A binder for this site faces a mixed surface. Exposed strands offer a greasy patch of leucine, valine and phenylalanine, ringed by charged side chains of both signs. Beside it run glycine-rich loops, which have little side chain to grip but plenty of exposed backbone. A good partner has to fill the greasy part, satisfy the polar rim and avoid burying a charge that has no mate.

The target is a ThiS family protein, perhaps one domain of a longer chain, and the binder is an antibody Fv, a paired VH and VL.

Target: MAKLRLLKTGHGDLCLAEWDKDRPETITDAAAAFAEHFTPGRLAFRLDGPGQTRPIRAFDATAPEILLVPAIQGG
Starting design, VH then VL: VH: EVQLVESGGGLVQPGGSLRLSCAASGFTFSSAYMHWVRQAPGKGLEWVASIDTSDGSTSYADSVKGRFTISADTSKNTAYLQMNSLRAEDTAVYYCARDTESDGLDDYLGSGGIILYWGQGTLVTVSS VL: DIQMTQSPSSLSASVGDRVTITCRASQSIAYSLAWYQQKPGKAPKLLIYSAFLLLSGVPSRFSGSRSGTDFTLTISSLQPEDFATYYCQQSSSGPLTFGQGTKVEIK

H: marks the heavy chain and L: the light chain; a residue without a prefix belongs to the target. Antibody residues are numbered sequentially along each chain, not by an antibody scheme. Interfaces here are modelled, and each mutation's effect is a prediction from scoring those models, not a measurement. Each variant is compared with the incumbent, the best-scoring design so far.

What happens when H:I114K + L:S56Q changes both chains at once? In the starting design, H:Ile114 in CDR-H3 rests against Ile72, and L:Ser56 in CDR-L2 hydrogen-bonds to the backbone of Gly74. The variant scores below the incumbent, which stays. Neither new side chain is placed with confidence. Lysine's charge probably suits apolar Ile72 poorly, but the pair doesn't show which mutation costs more.

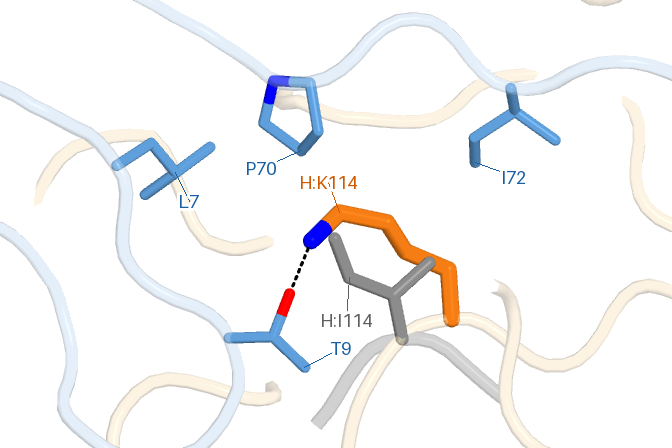
H:I114K, with the old side chain in gray, the new one in orange and target residues Leu7, Thr9, Pro70 and Ile72 in blue. Only one of the repeated predictions is pictured each time, with dashes for its possible hydrogen bonds; the description keeps to bonds found in a majority of the models.

L:Ala30 in CDR-L1 makes one small contact, with Asp13. What does L:A30Y do? The variant is superior by the score and becomes the incumbent. L:Tyr30 now lies against Arg5, Asp13, Glu65 and Leu67, and hydrogen-bonds to Glu65. A likely reason is that tyrosine is large enough to span this mixed patch, with a ring for the greasy part and a hydroxyl for the polar part.

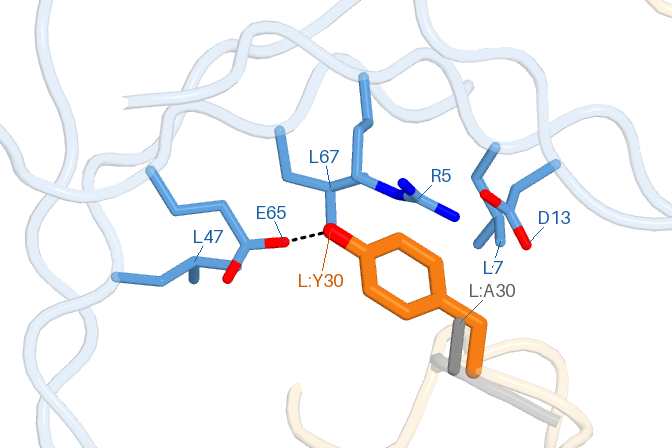
L:A30Y, with target residues Arg5, Leu7, Asp13, Leu47, Glu65 and Leu67.

L:Ser92 in CDR-L3 pairs backbone to backbone with His11 and Gly12. Does L:S92D, which puts a negative charge there, matter? The score hardly moves, and the incumbent stays. L:Asp92 sits near Asp13, a like charge that ought to be unfavorable, yet no clear penalty appears. The contacts don't explain why.

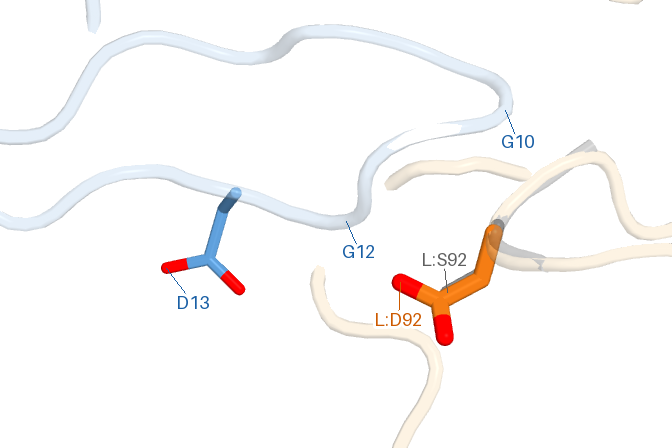
L:S92D, with target residues Gly10, Gly12 and Asp13.

What if the same position loses its side chain, as in L:S92G + L:P95T? L:Ser92 has the backbone pairing just described, while L:Pro95, also in CDR-L3, has no steady contact with the target. The variant is predicted to bind about as tightly as the incumbent, which is kept. L:Gly92 is left with only a slight contact to Gly12, and L:Thr95 gains nothing steady. Elsewhere L:Tyr30 picks up a hydrogen bond to Arg5, which may offset the loss.

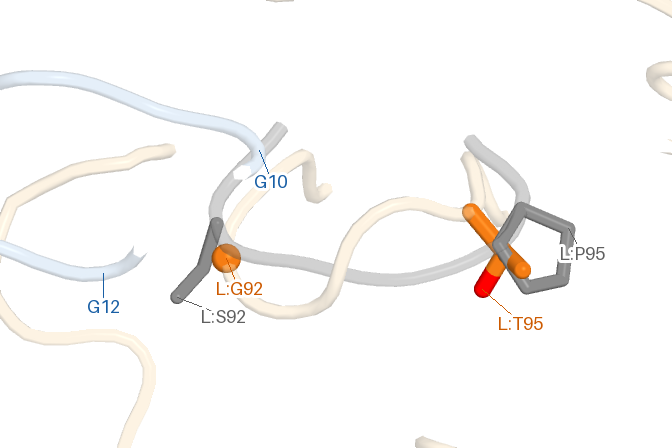
L:S92G + L:P95T, with target residues Gly10 and Gly12.

L:Ser50 in CDR-L2 only grazes Leu7 and Val69. Can removing its hydroxyl, with L:S50A, make a difference? There is a predicted gain, and this variant becomes the incumbent. L:Ala50 grazes the same two residues, so the direct contacts barely change. Perhaps a methyl group is more at ease than a hydroxyl beside leucine and valine. Contacts also appear elsewhere, including one from L:Phe52 to Leu67.

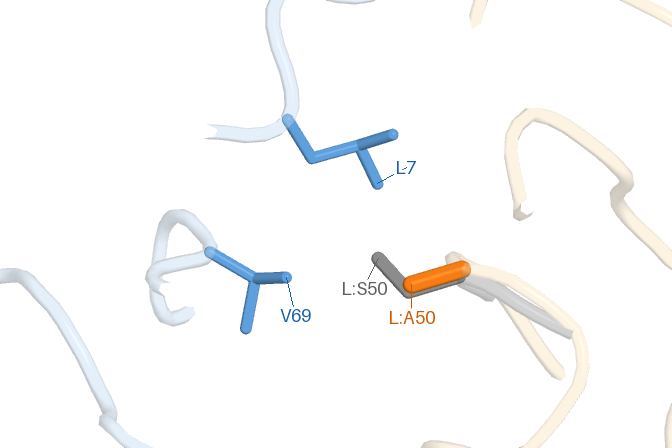
L:S50A, with target residues Leu7 and Val69.

Now L:S92D returns with a partner, as L:S92D + L:L96G. L:Ser92 pairs through its backbone with Gly12, and L:Leu96, in the same loop, has no steady contact. How does the pair fare? It scores above the incumbent and takes its place. L:Asp92 pairs with His11 and Gly12, still near the like charge of Asp13, and L:Gly96 touches nothing steadily. L:S92D alone made little difference in an earlier background, so L:L96G may matter, but it was never tried alone. The contacts leave the gain unexplained.

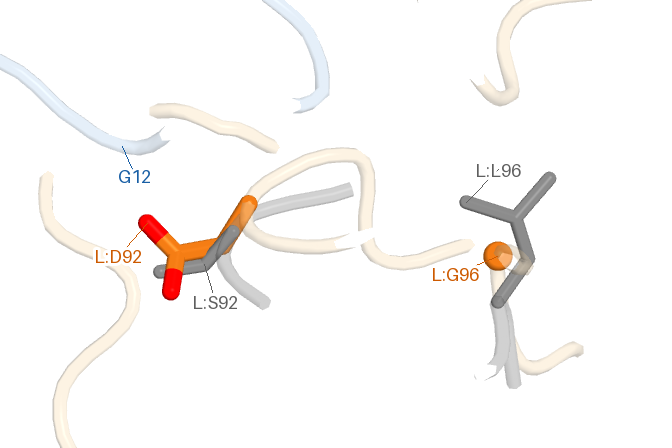
L:S92D + L:L96G, with target residue Gly12.

L:Tyr49 is a framework residue that packs against Val69 and Ile72 and hydrogen-bonds to the backbone of Ile72. Could a purely greasy side chain, L:Y49L, do its job? The predicted loss is large, and the incumbent stays. L:Leu49 keeps only the packing on Ile72. Leucine cannot form the side-chain hydrogen bond and has no aromatic ring, which probably accounts for much of the drop.

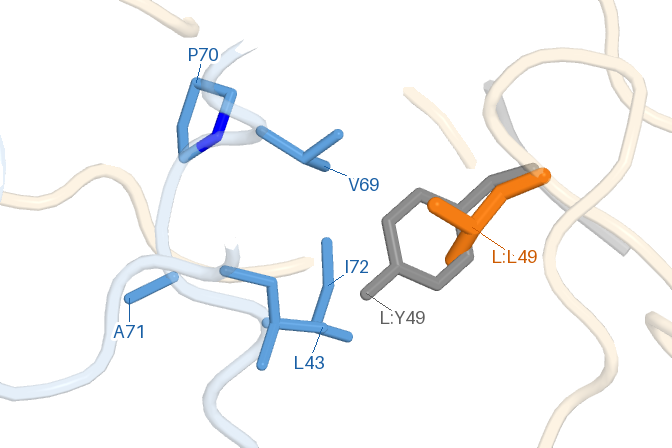
L:Y49L, with target residues Leu43, Val69, Pro70, Ala71 and Ile72.

L:Phe52 in CDR-L2 fills the greasy patch, meeting Phe45, Leu47, Thr53 and Leu67. Is L:F52L, another apolar side chain, an adequate substitute? By the score it is far inferior, so the incumbent is unchanged. L:Leu52 holds on to Thr53 alone. The likely problem is size: leucine is apolar enough, but smaller than phenylalanine, and it leaves much of the patch uncovered.

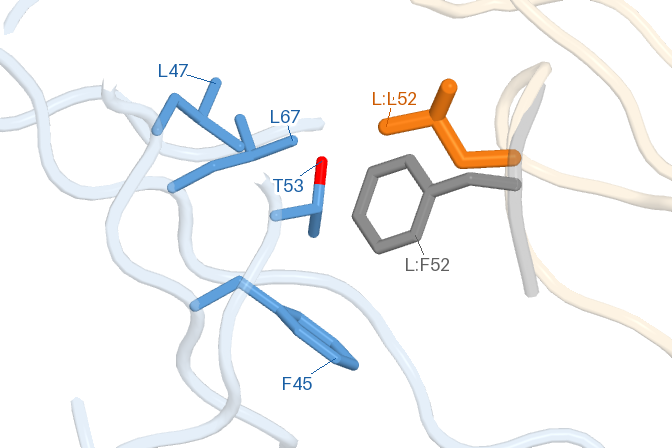
L:F52L, with target residues Phe45, Leu47, Thr53 and Leu67.

Would a longer, more flexible side chain do at that same position? L:F52M replaces the phenylalanine and its four contacts with methionine. This variant is also predicted to bind more weakly, though the drop is not as large as with leucine, and the incumbent remains. L:Met52 reaches Phe45 and Thr53 but not Leu47 or Leu67. Both substitutes fit the idea that this patch favors a broad aromatic ring.

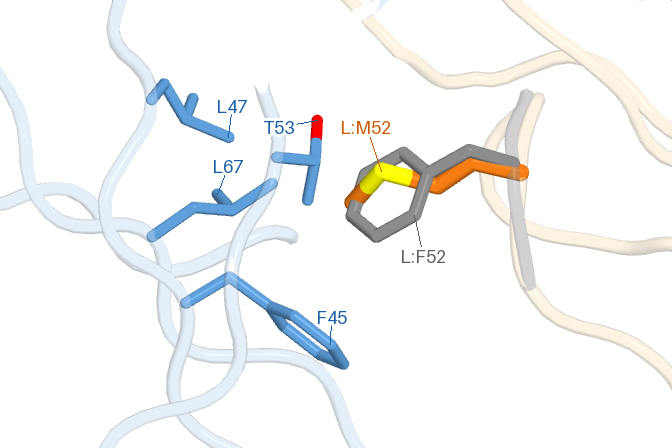
L:F52M, with target residues Phe45, Leu47, Thr53 and Leu67.

What if two of the incumbent's mutations are undone together, as L:Y30A + L:D92S? L:Tyr30 covers Arg5, Asp13, Glu65 and Leu67 and hydrogen-bonds to Glu65; L:Asp92 pairs through its backbone with His11 and Gly12, close to Asp13. The variant scores below the incumbent and is dropped. L:Ala30 touches only Asp13, while L:Ser92 keeps its backbone pairing and adds Gly10. Losing tyrosine's reach is the likelier cause, in line with L:A30Y, though the pair doesn't prove it.

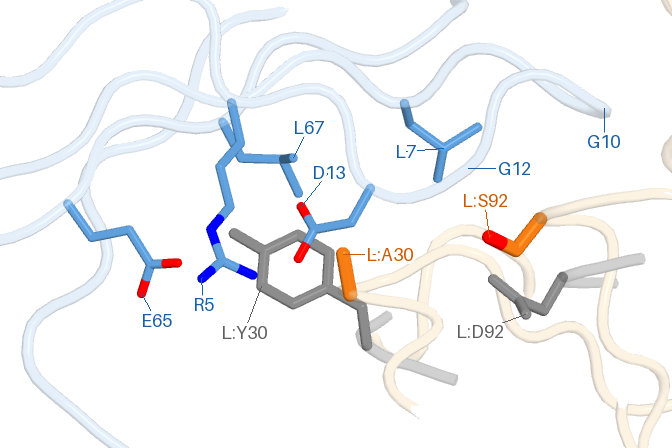
L:Y30A + L:D92S, with target residues Arg5, Leu7, Gly10, Gly12, Asp13, Glu65 and Leu67.

H:L116D + L:G94D adds two negative charges at the edge of the interface. H:Leu116 in CDR-H3 lightly touches Ile72, Gln73 and Gly74, and L:Gly94 in CDR-L3 grazes Gly10. Do the charges help? The result is a predicted loss, and the incumbent holds. H:Asp116 only skims Gly74 and Gly75, and L:Asp94 finds no steady contact. Neither acid gains a partner to repay the cost of shedding water, a plausible reason, but the two effects can't be separated.

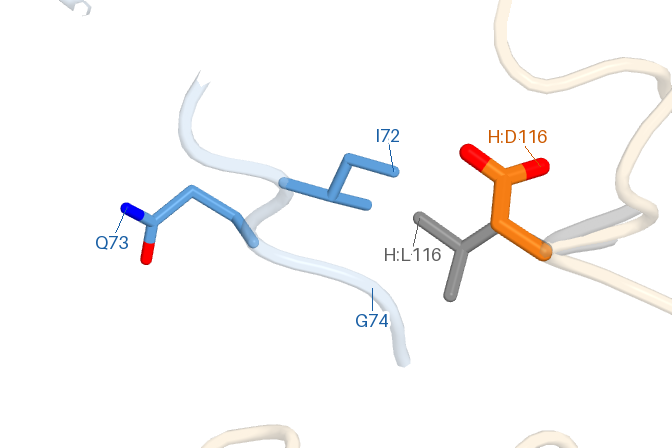
H:L116D, with target residues Ile72, Gln73 and Gly74.

Can bulk be moved from one part of CDR-H3 to another? In H:S102L + H:Y108A, both original residues, H:Ser102 and H:Tyr108, rest on Pro70. The score comes out level, and the incumbent stays. H:Leu102 now packs against Thr9, Pro70 and Ile72, while H:Ala108 has no steady contact. The larger apolar side chain may make up for the lost tyrosine.

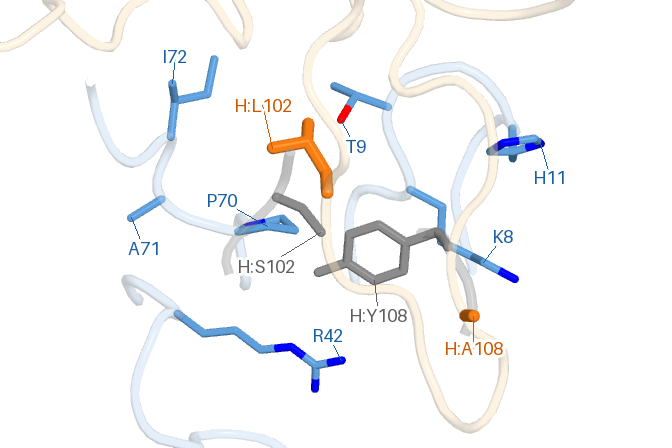
H:S102L + H:Y108A, with target residues Lys8, Thr9, His11, Arg42, Pro70, Ala71 and Ile72.

What if H:Ser102 is trimmed while bulk and charge arrive nearby in the loop, as in H:S102G + H:G112R? H:Ser102 rests on Pro70, and H:Gly112 just brushes Gly10. The variant is inferior by the score, so it is not carried forward. Neither H:Gly102 nor H:Arg112 has a steady contact with the target. The serine's contact is gone and the arginine finds no partner; either could contribute.

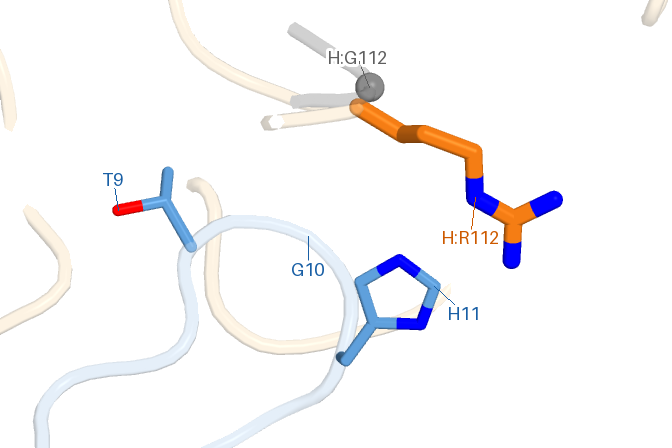
H:G112R, with target residues Thr9, Gly10 and His11.

H:S102Y + L:S91N enlarges a side chain on each chain. H:Ser102 packs on Pro70, and L:Ser91 in CDR-L3 pairs backbone to backbone with Gly10. Does the extra reach pay? The two designs are predicted to be nearly equal, and the incumbent is kept. H:Tyr102 hydrogen-bonds to Thr9 and packs on Pro70 and Ile72, while L:Asn91 keeps its backbone pairing. Why these added contacts bring no gain is unclear.

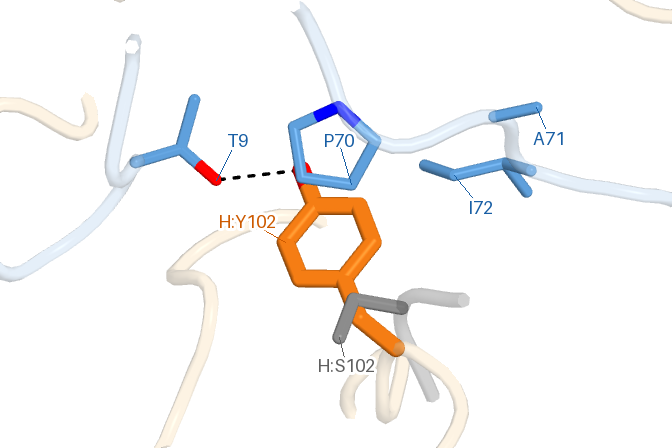
H:S102Y, with target residues Thr9, Pro70, Ala71 and Ile72.

What does L:S91N do alone, starting from the same backbone pairing with Gly10? Its score is again much the same as the incumbent's, which stays. L:Asn91 adds packing on Thr9 and keeps the pairing. That bond belongs to the backbone, which probably explains why the position tolerates a new side chain.

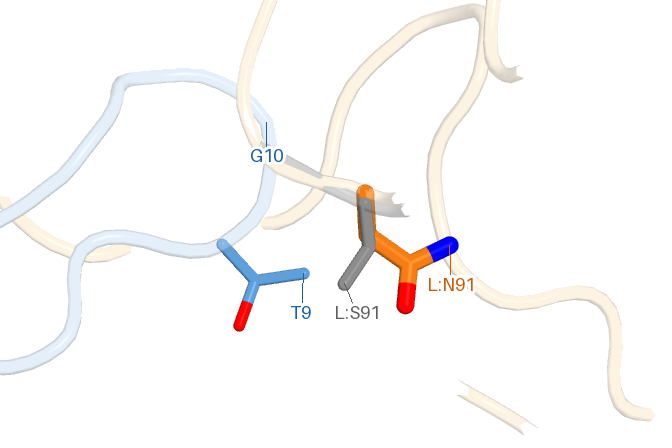
L:S91N, with target residues Thr9 and Gly10.

L:Tyr31 in CDR-L1 packs against Leu7, Leu47 and Leu67. With three leucines around it, is L:Y31I a fair trade? The variant scores far below the incumbent, which keeps its place. L:Ile31 still meets Leu7 and Leu67 but loses Leu47, and several neighboring contacts disappear too. Isoleucine is greasy but smaller and not aromatic, so it probably covers less of the patch.

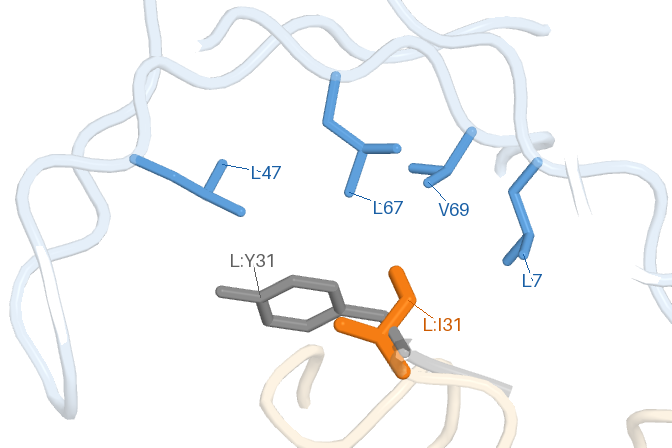
L:Y31I, with target residues Leu7, Leu47, Leu67 and Val69.

The overall best is therefore the incumbent reached with L:S92D + L:L96G. It carries L:A30Y, L:S50A, L:S92D and L:L96G, and it scores far above the starting design.

Final design, VH then VL: VH: EVQLVESGGGLVQPGGSLRLSCAASGFTFSSAYMHWVRQAPGKGLEWVASIDTSDGSTSYADSVKGRFTISADTSKNTAYLQMNSLRAEDTAVYYCARDTESDGLDDYLGSGGIILYWGQGTLVTVSS VL: DIQMTQSPSSLSASVGDRVTITCRASQSIYYSLAWYQQKPGKAPKLLIYAAFLLLSGVPSRFSGSRSGTDFTLTISSLQPEDFATYYCQQSDSGPGTFGQGTKVEIK

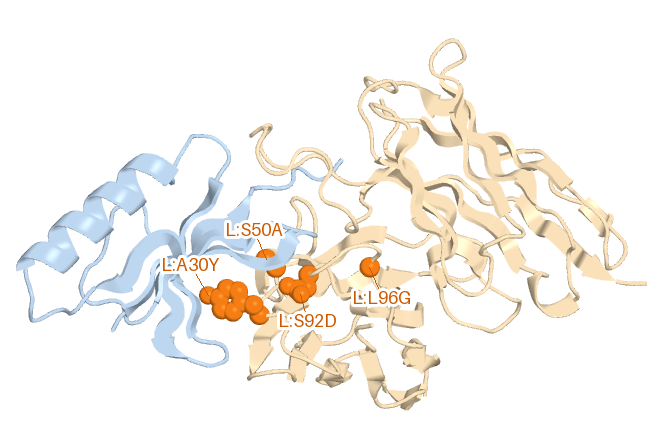
The whole final complex, with the target in pale blue, the binder in pale orange and the side chains that differ from the start as orange spheres.

What, then, does this target want from a binder? The predictions favor a light chain rich in aromatic side chains. Position L:52 needs phenylalanine over Phe45, Leu47, Thr53 and Leu67, since leucine and methionine both fall short. L:31 favors tyrosine over isoleucine against the leucines. L:49 calls for a tyrosine that can both pack and hydrogen-bond to the backbone near Ile72. At L:30, tyrosine suits the mixed patch of Arg5, Asp13, Glu65 and Leu67, and L:50 prefers small, apolar alanine to serine.

Along the glycine-rich edge, backbone pairing matters more visibly than side-chain identity: L:91 accepts serine or asparagine, and L:92 tolerates several residues. The benefit of glycine at L:96 remains tied to its partner. In CDR-H3, an apolar residue at H:114 fits Ile72, and H:102 seems to tolerate serine, leucine or tyrosine, though it was only changed in pairs.

The things to avoid are shrinking the central aromatics and, with less certainty because the evidence comes from paired mutations, placing unpartnered charges at H:112, H:114, H:116 or L:94.